Single substitutions in a nanobody designed against a bacterial cupin domain

The target was an (S)-ureidoglycine aminohydrolase cupin domain-containing protein from Gammaproteobacteria. The site comprised a largely hydrophobic patch of β-strands and the surrounding loops.

Target sequence: MKLVETQDVNAYEPPAHFGVSCVKIQGEETGLTKFWQGLSTFEADGGADWQYGAGTFGAETEKTYFVVEGEITVENEAGEQFVAGPQASISMLPNEKRKMWVSGGSKAVVLVTITAPNA

Starting nanobody (VHH, 118 residues): EVQLVESGGRLVRTGGSLRLSCAASGSTWSIDASGWFRQAPGKEREVVALFDDIWEHTWHADFVKGRFTISRDNAKNTVYLQMNSLKPEDTAVYYCAAQLAGEEDYYWGQGTQVTVSS

Predicted starting complex, target first:
């Protein structure tokens, strides 16, 4: 088992993400083979543009957001919007193209869990 | 718009090594996947290796596993393909590709020729 303190992990900003600092906290570096876990800290105007969808590298992954702090909105390709506040969880299924943004007027902290890509 | 320029393709002997480079320019902020494809004469273009720019994860086709390694230098917006233990069947034009966030189509470079001789 591995304990990770998020301040000991280098942060990064993924492509097509804005106003966010992401850390990978559990995953292949800690010996997990089936899923990964990250923590994303979004500025009040932060978010992520369209991600995953049929034909993309990550299209087959299953992903969840769990909101630790603040409020986010997730929009799917059909234009449906899901507003999530603290302790809410939202699932993103294979081939579901989606985007998200902070919508509560203050920063948001989101725990991200995603399946490891299958080759 | 994204422009991709490959370099490094050349003639090399069987068992040799080669490193290909792909420099990306333009609107590179939204590139969320990068990769290498190849096309031999008379064959369809096939995927060699992919890099997930969101999670920084790599994938390699079975026919190159253990021999080829994809990598990325984010500071230079450059994707590499290290090719070791080259075989004559690796002879092809190698194409760099990039995928923008939310788009399923790839942007392509012009290609670089790799020739592996006996």
């Amino acid at each position: 088992m591995k304990l990770v303190e998020t301040q000991d992990v280098n942060a990064y900003e993924p492509p097509a993400h804005f106003g966010v600092s992401c850390v990978k906290i559990q995953g292949e570096e800690t010996g997990l083979t089936k899923f990964w876990q990250g923590l994303s800290t979004f500025e009040a105007d932060g978010g992520a543009d369209w991600q995953y969808g049929a034909g993309t590298f990550g299209a087959e992954t299953e992903k969840t957001y769990f909101v630790v702090e603040g409020e986010i909105t997730v929009e799917n390709e059909a234009g449906e919007q899901f507003v999530a506040g603290p302790q809410a969880s939202i699932s993103m299924l294979p081939n579901e193209k989606r985007k998200m943004w902070v919508s509560g007027g203050s920063k948001a902290v989101v725990l991200v869990t995603i399946t490891a890509p299958n080759a | 718009e994204v422009q991709l320029v490959e370099s490094g393709g050349r003639l090399v002997r069987t068992g040799g090594s080669l490193r290909l480079s792909c420099a990306a320019s333009g609107s590179t902020w939204s590139i969320d996947a990068s990769g290498w494809f190849r096309q031999a004469p008379g064959k369809e273009r096939e995927v060699v290796a992919l890099f997930d720019d969101i999670w920084e994860h790599t994938w390699h086709a079975d026919f190159v596993k253990g021999r080829f390694t994809i990598s990325r230098d984010n500071a230079k917006n450059t994707v590499y393909l290290q090719m070791n233990s080259l075989k004559p069947e690796d002879t092809a034009v190698y194409y760099c590709a990039a995928q923008l966030a939310g788009e399923e189509d790839y942007y392509w470079g012009q290609g670089t020729q790799v020739t592996v001789s006996s």

On the target, the strands presented K24, W36, V112 and I114, while the loops included Y12 to H17, D49 to G58, K97 and P117. The binder approached with all three complementarity-determining regions (CDRs). Numbering is sequential along each chain and follows no antibody scheme. All structures and binding outcomes were computed rather than measured. Each variant carried one binder substitution and was compared with its parent, the best design at that point.

1. Against the parent, I31L likely lost on predicted binding. In CDR1, I31 had only grazed target P15. Leucine is the same size but branches farther from the backbone, which may have altered the loop's shape. The variant could not be placed reliably on the target, so the cause remained uncertain, and the starting design was kept.

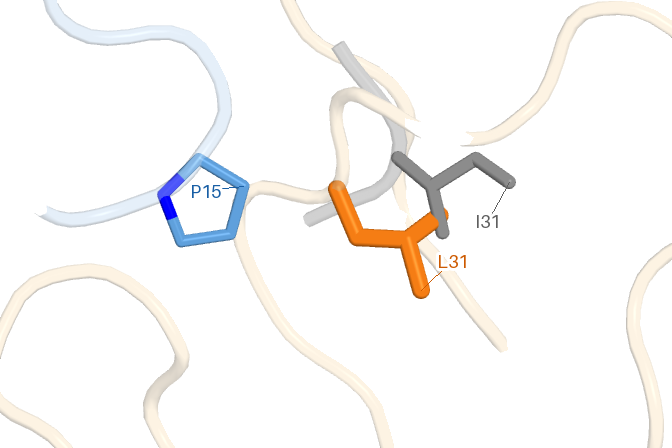
Binder substitution I31L beside target P15, with the old side chain in gray, the new one in orange and the target in blue. Here and below, any dashes link polar atoms that lie close in one sampled model; a bond that most other predictions lack is treated as absent in the text.

2. Versus the parent, I54W was predicted to bind worse. I54, in CDR2, had rested against target P15 and Y52 and formed a backbone hydrogen bond to Y12. The complex with tryptophan was too uncertain to interpret, although an indole may be too bulky for this space. Isoleucine was retained.

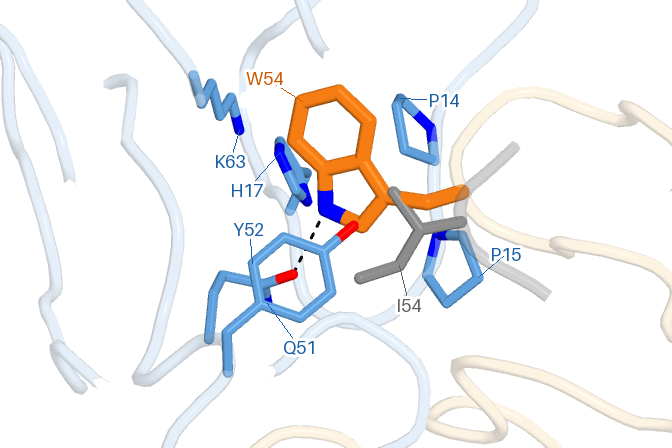
I54W among target P14, P15, H17, Q51, Y52 and K63.

3. As modelled, G102W was a loss for binding. The backbone of G102, in CDR3, had hydrogen-bonded to the backbone of target W50 and to target K97. No dependable binding geometry emerged for the variant, which was dropped. A large side chain plausibly obstructed the close approach that glycine allowed.

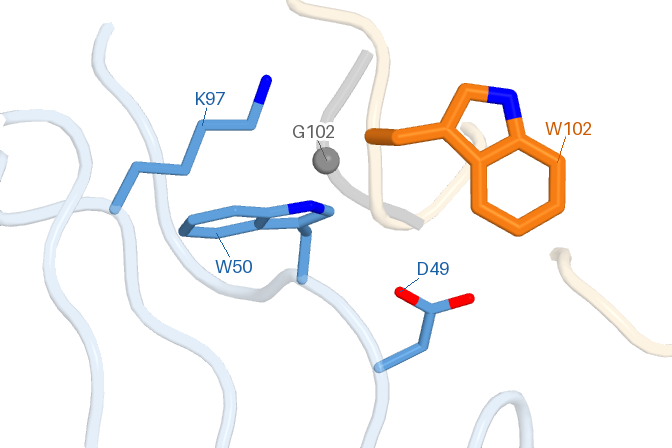
G102W with target D49, W50 and K97.

4. H57W probably left the binder holding the target more tightly, according to the prediction. The CDR2 histidine had lain against target W36 and P117, and tryptophan kept both while also reaching target F57. Elsewhere, binder A33 met F57 and binder D52 gained a hydrogen bond to target Y52. The larger ring system appeared to fill this aromatic patch better, and the variant became the parent.

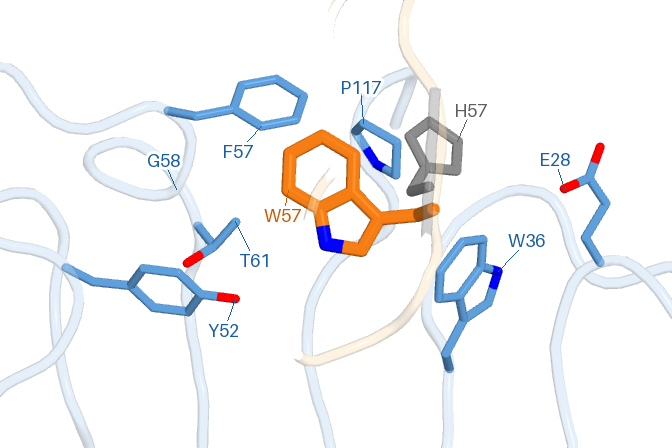
H57W and its target surroundings, including W36, Y52, F57 and P117.

5. Against the new parent, I54V likely tied on predicted binding. Valine preserved the backbone hydrogen bond to target Y12 and the contact with P15, but gave up those that isoleucine made in this parent with H17, Q51 and Y52. That extra reach seemed to contribute little. The substitution was not carried forward.

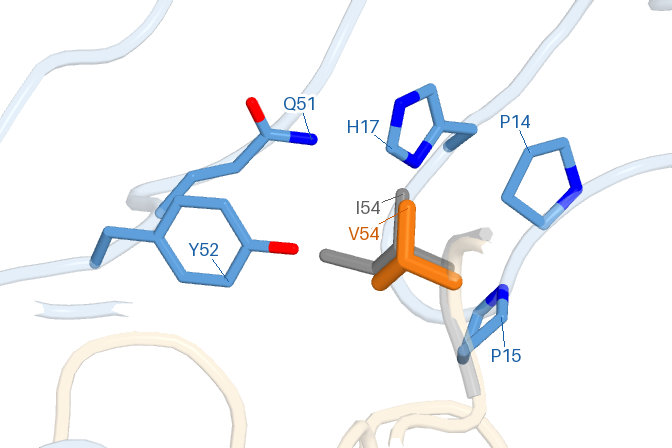
I54V near target P14, P15, H17, Q51 and Y52.

6. Relative to the parent, F51E was predicted to bind far worse. F51, in CDR2, had made only marginal contact with target F57, too little to explain so large a loss, and the variant gave no trustworthy complex. The phenylalanine may support CDR2 from within the nanobody, a role poorly suited to a charged residue. It was retained.

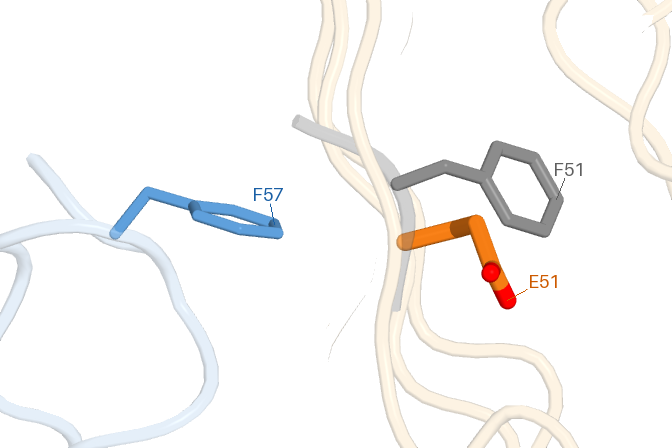
F51E beside target F57.

7. By the computed assessment, D53L was a gain for binding. Both side chains at this CDR2 position leaned on target P15, so the contact changed in chemistry while keeping its partner. Leucine presumably suited the nonpolar proline ring better than a carboxylate, which is costly to withdraw from water. This variant, carrying H57W and D53L, became the parent.

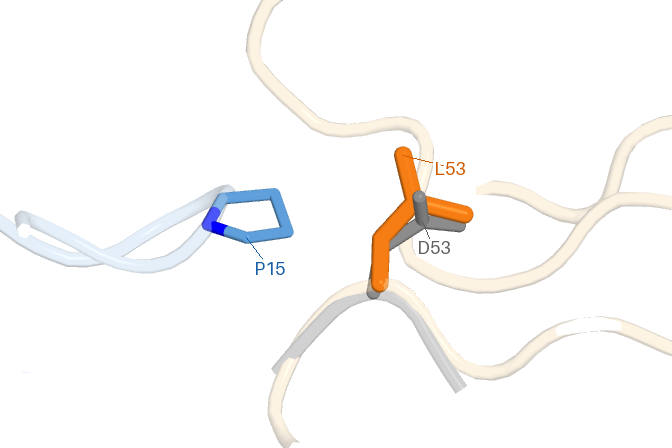
D53L beside target P15.

8. E104K probably left the modelled binding just as tight. Glutamate and lysine each lay against target G55, and neither formed a salt bridge with the target. Tolerance of a charge reversal suggested that charge mattered little at this CDR3 position. The parent was unchanged.

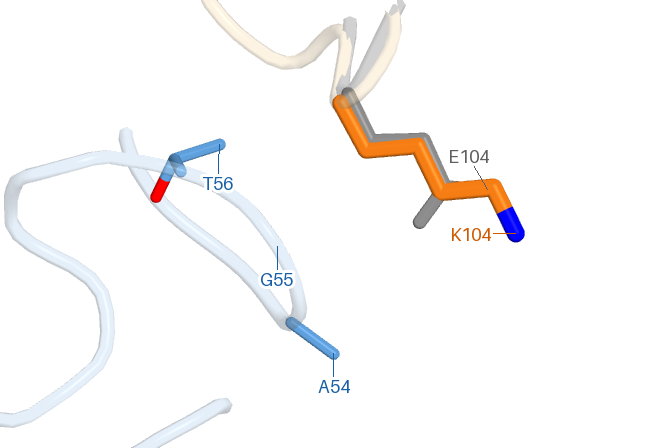
E104K alongside target A54, G55 and T56.

9. Set against the parent, L50N likely drew level on predicted binding. Asparagine maintained this CDR2 residue's contact with target F57 despite being polar. The backbone hydrogen bond between binder G102 and target W50 disappeared without an evident net cost. The substitution was not adopted.

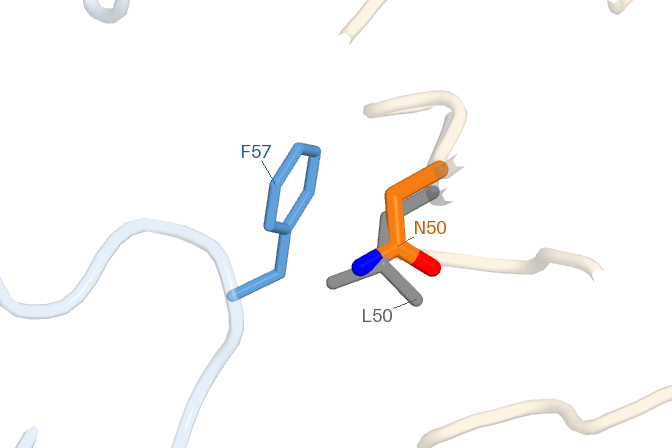
L50N next to target F57.

10. Versus the parent, S30I was expected to bind worse. In CDR1, serine had lightly brushed target P15 and A16, whereas isoleucine brushed only P15, and the neighbouring binder residue W29 lost its packing against A16. The bulkier side chain may have displaced this stretch of the loop. Serine was kept.

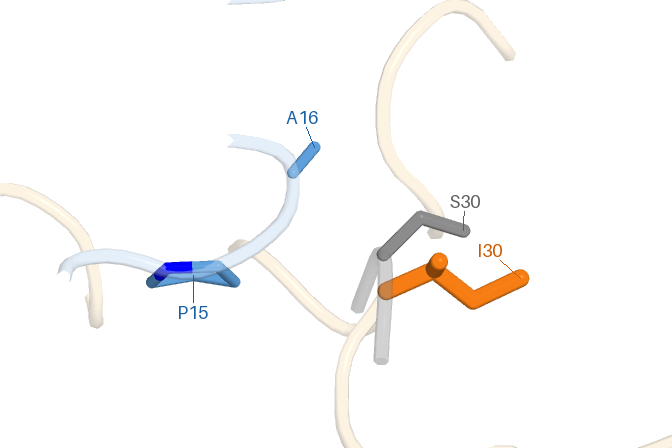
S30I with target P15 and A16.

11. In the models, I31V was neutral for binding. Valine skimmed target P15 as isoleucine had, and the bond between binder G102 and target W50 again proved dispensable. Unlike leucine, valine shares isoleucine's branching at the β-carbon, which may explain why it was tolerated. The parent stayed in place.

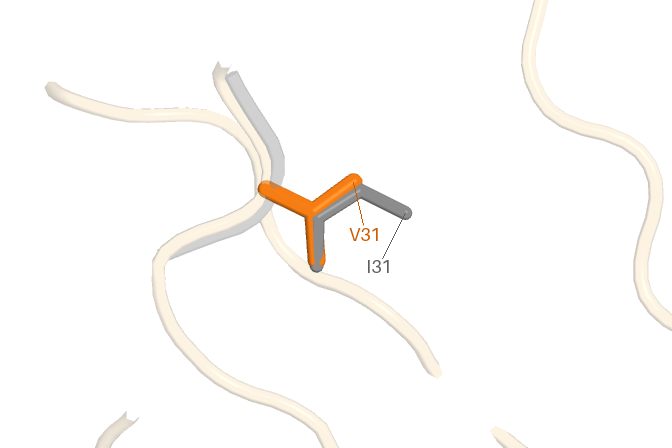
I31V, with no target residue near enough to be drawn.

12. G102A probably loosened the binder's predicted hold on the target. Alanine still touched target W50 and K97, but the backbone hydrogen bonds to both were gone. Because variants 9 and 11 had tolerated losing the W50 bond, the K97 bond or glycine's conformational freedom seemed the more important factor. Glycine was retained.

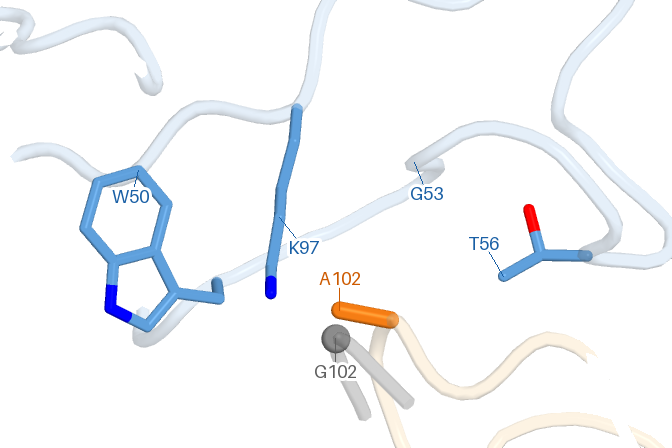
G102A among target W50, G53, T56 and K97.

13. Against the parent, D32A likely won on predicted binding. Both residues at this CDR1 position made only glancing contact with target P15, and binder D52 lost its hydrogen bond to target Y52, so the contacts did not explain the gain. Removing a charge near the proline may have helped, as proposed for D53L. The variant became the parent, adding D32A to the earlier substitutions.

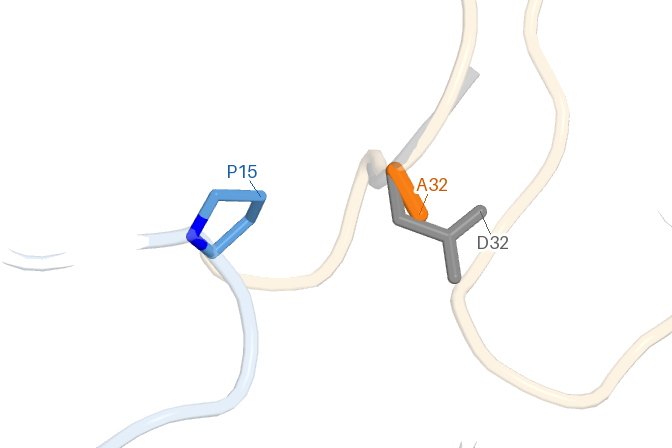
D32A near target P15.

14. Compared with this parent, I31F was predicted to bind worse. Contact with target P15 remained slight, but binder W57 lost the packing it had by then acquired against target T61 and I114. The aromatic ring may have shifted how the binder sat, consistent with a structural preference for β-branching at position 31. The variant was set aside.

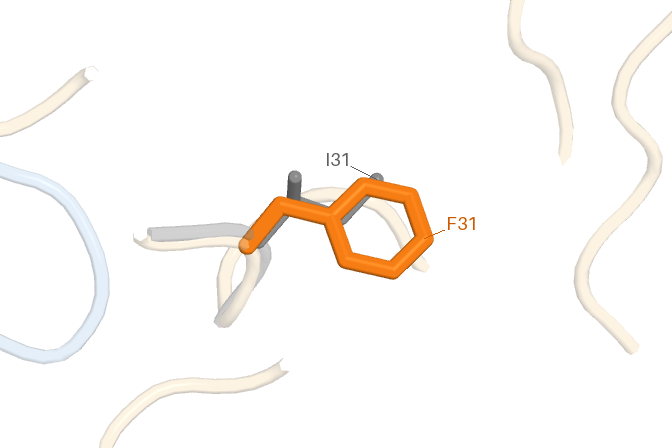
I31F, with no target residue within drawing distance.

15. On the computed evidence, W55E was a loss for binding. In CDR2, W55 had covered target K24, W36, Q37, G38, V112 and I114, with a backbone hydrogen bond to K24. Glutamate kept only I114 and formed a salt bridge with target K63. Binder E56 exchanged its salt bridge with K24 for a backbone hydrogen bond and met target Y12, binder D52 regained its bond to target Y52, and binder W57 lost I114. The new polar interactions apparently could not replace an indole spread across the strands, and tryptophan was kept.

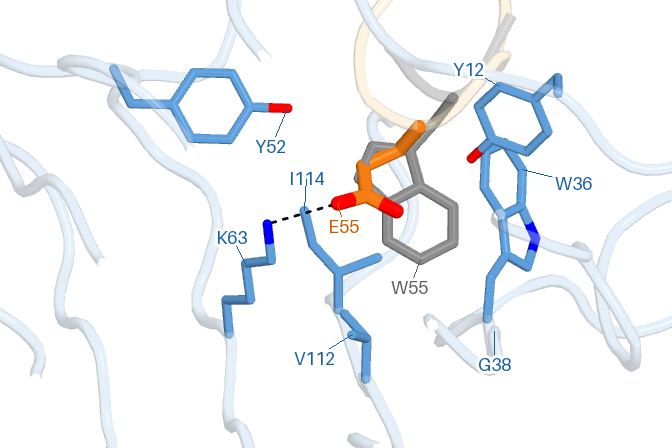
W55E amid target residues including W36, G38, K63, V112 and I114.

16. W57M probably left the binder less tightly bound in the prediction. Methionine retained target W36 and P117 but not F57, T61 or I114. The salt bridge from binder E56 to target K24 was also lost, although binder D52 again bonded to target Y52. Methionine thus reached the same partners as the original histidine, suggesting that tryptophan's breadth mattered beyond hydrophobicity alone. The parent was retained.

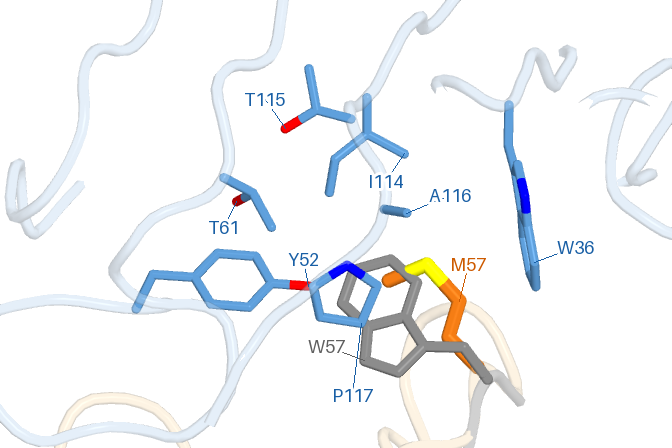
W57M with target residues including W36, T61, I114 and P117.

17. Against the parent, Q99H likely lost on predicted binding. Q99, in CDR3, had hydrogen-bonded to the backbone of target G55 and F57 while resting on T56. Histidine kept the F57 bond and T56 contact and added packing against F57, but lost the G55 bond. The flexible amide probably matched this loop's backbone better than a rigid ring did, and glutamine was kept.

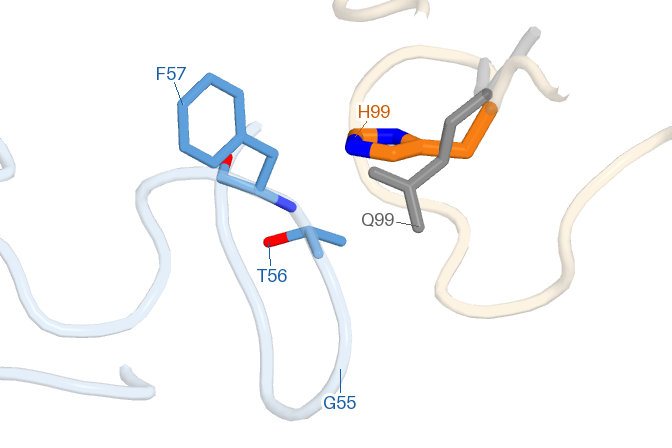
Q99H beside target G55, T56 and F57.

The best design overall was variant 13, which combined D32A, D53L and H57W. Its predicted binding was far better than that of the starting design, although the interface was modelled with only moderate confidence.

Final sequence: EVQLVESGGRLVRTGGSLRLSCAASGSTWSIAASGWFRQAPGKEREVVALFDLIWEWTWHADFVKGRFTISRDNAKNTVYLQMNSLKPEDTAVYYCAAQLAGEEDYYWGQGTQVTVSS

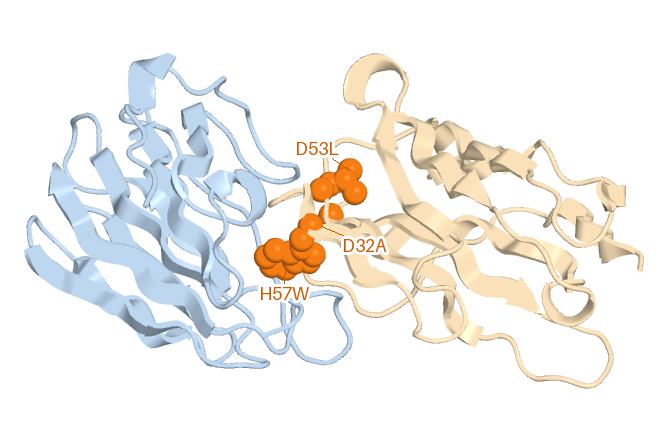
The final complex, with the target in pale blue, the binder in pale orange and the side chains that differ from the start as orange spheres.

For this target, the predictions favored a hydrophobic CDR2 at the heart of the interface. Binder W55 covered the strand patch, and W57 spanned target W36, F57, T61, I114 and P117. Beside target P15, they favored modest nonpolar side chains: leucine at binder position 53, isoleucine or valine at 54, and alanine at 32. Hydrogen bonds flanked this core, from binder W29 to the backbone of target A16 and H17, from the Q99 amide to the backbone of target G55 and F57, and from the G102 backbone to target K97. Binder E56 added a salt bridge with target K24.

The predictions also favored keeping binder S30, F51 and a β-branched residue at 31 despite their scant target contact, whereas positions 50 and 104 each tolerated the one substitution tried. They disfavored glutamate at 51 or 55, tryptophan at 54, smaller side chains at 57, histidine at 99, and even an added methyl group at 102.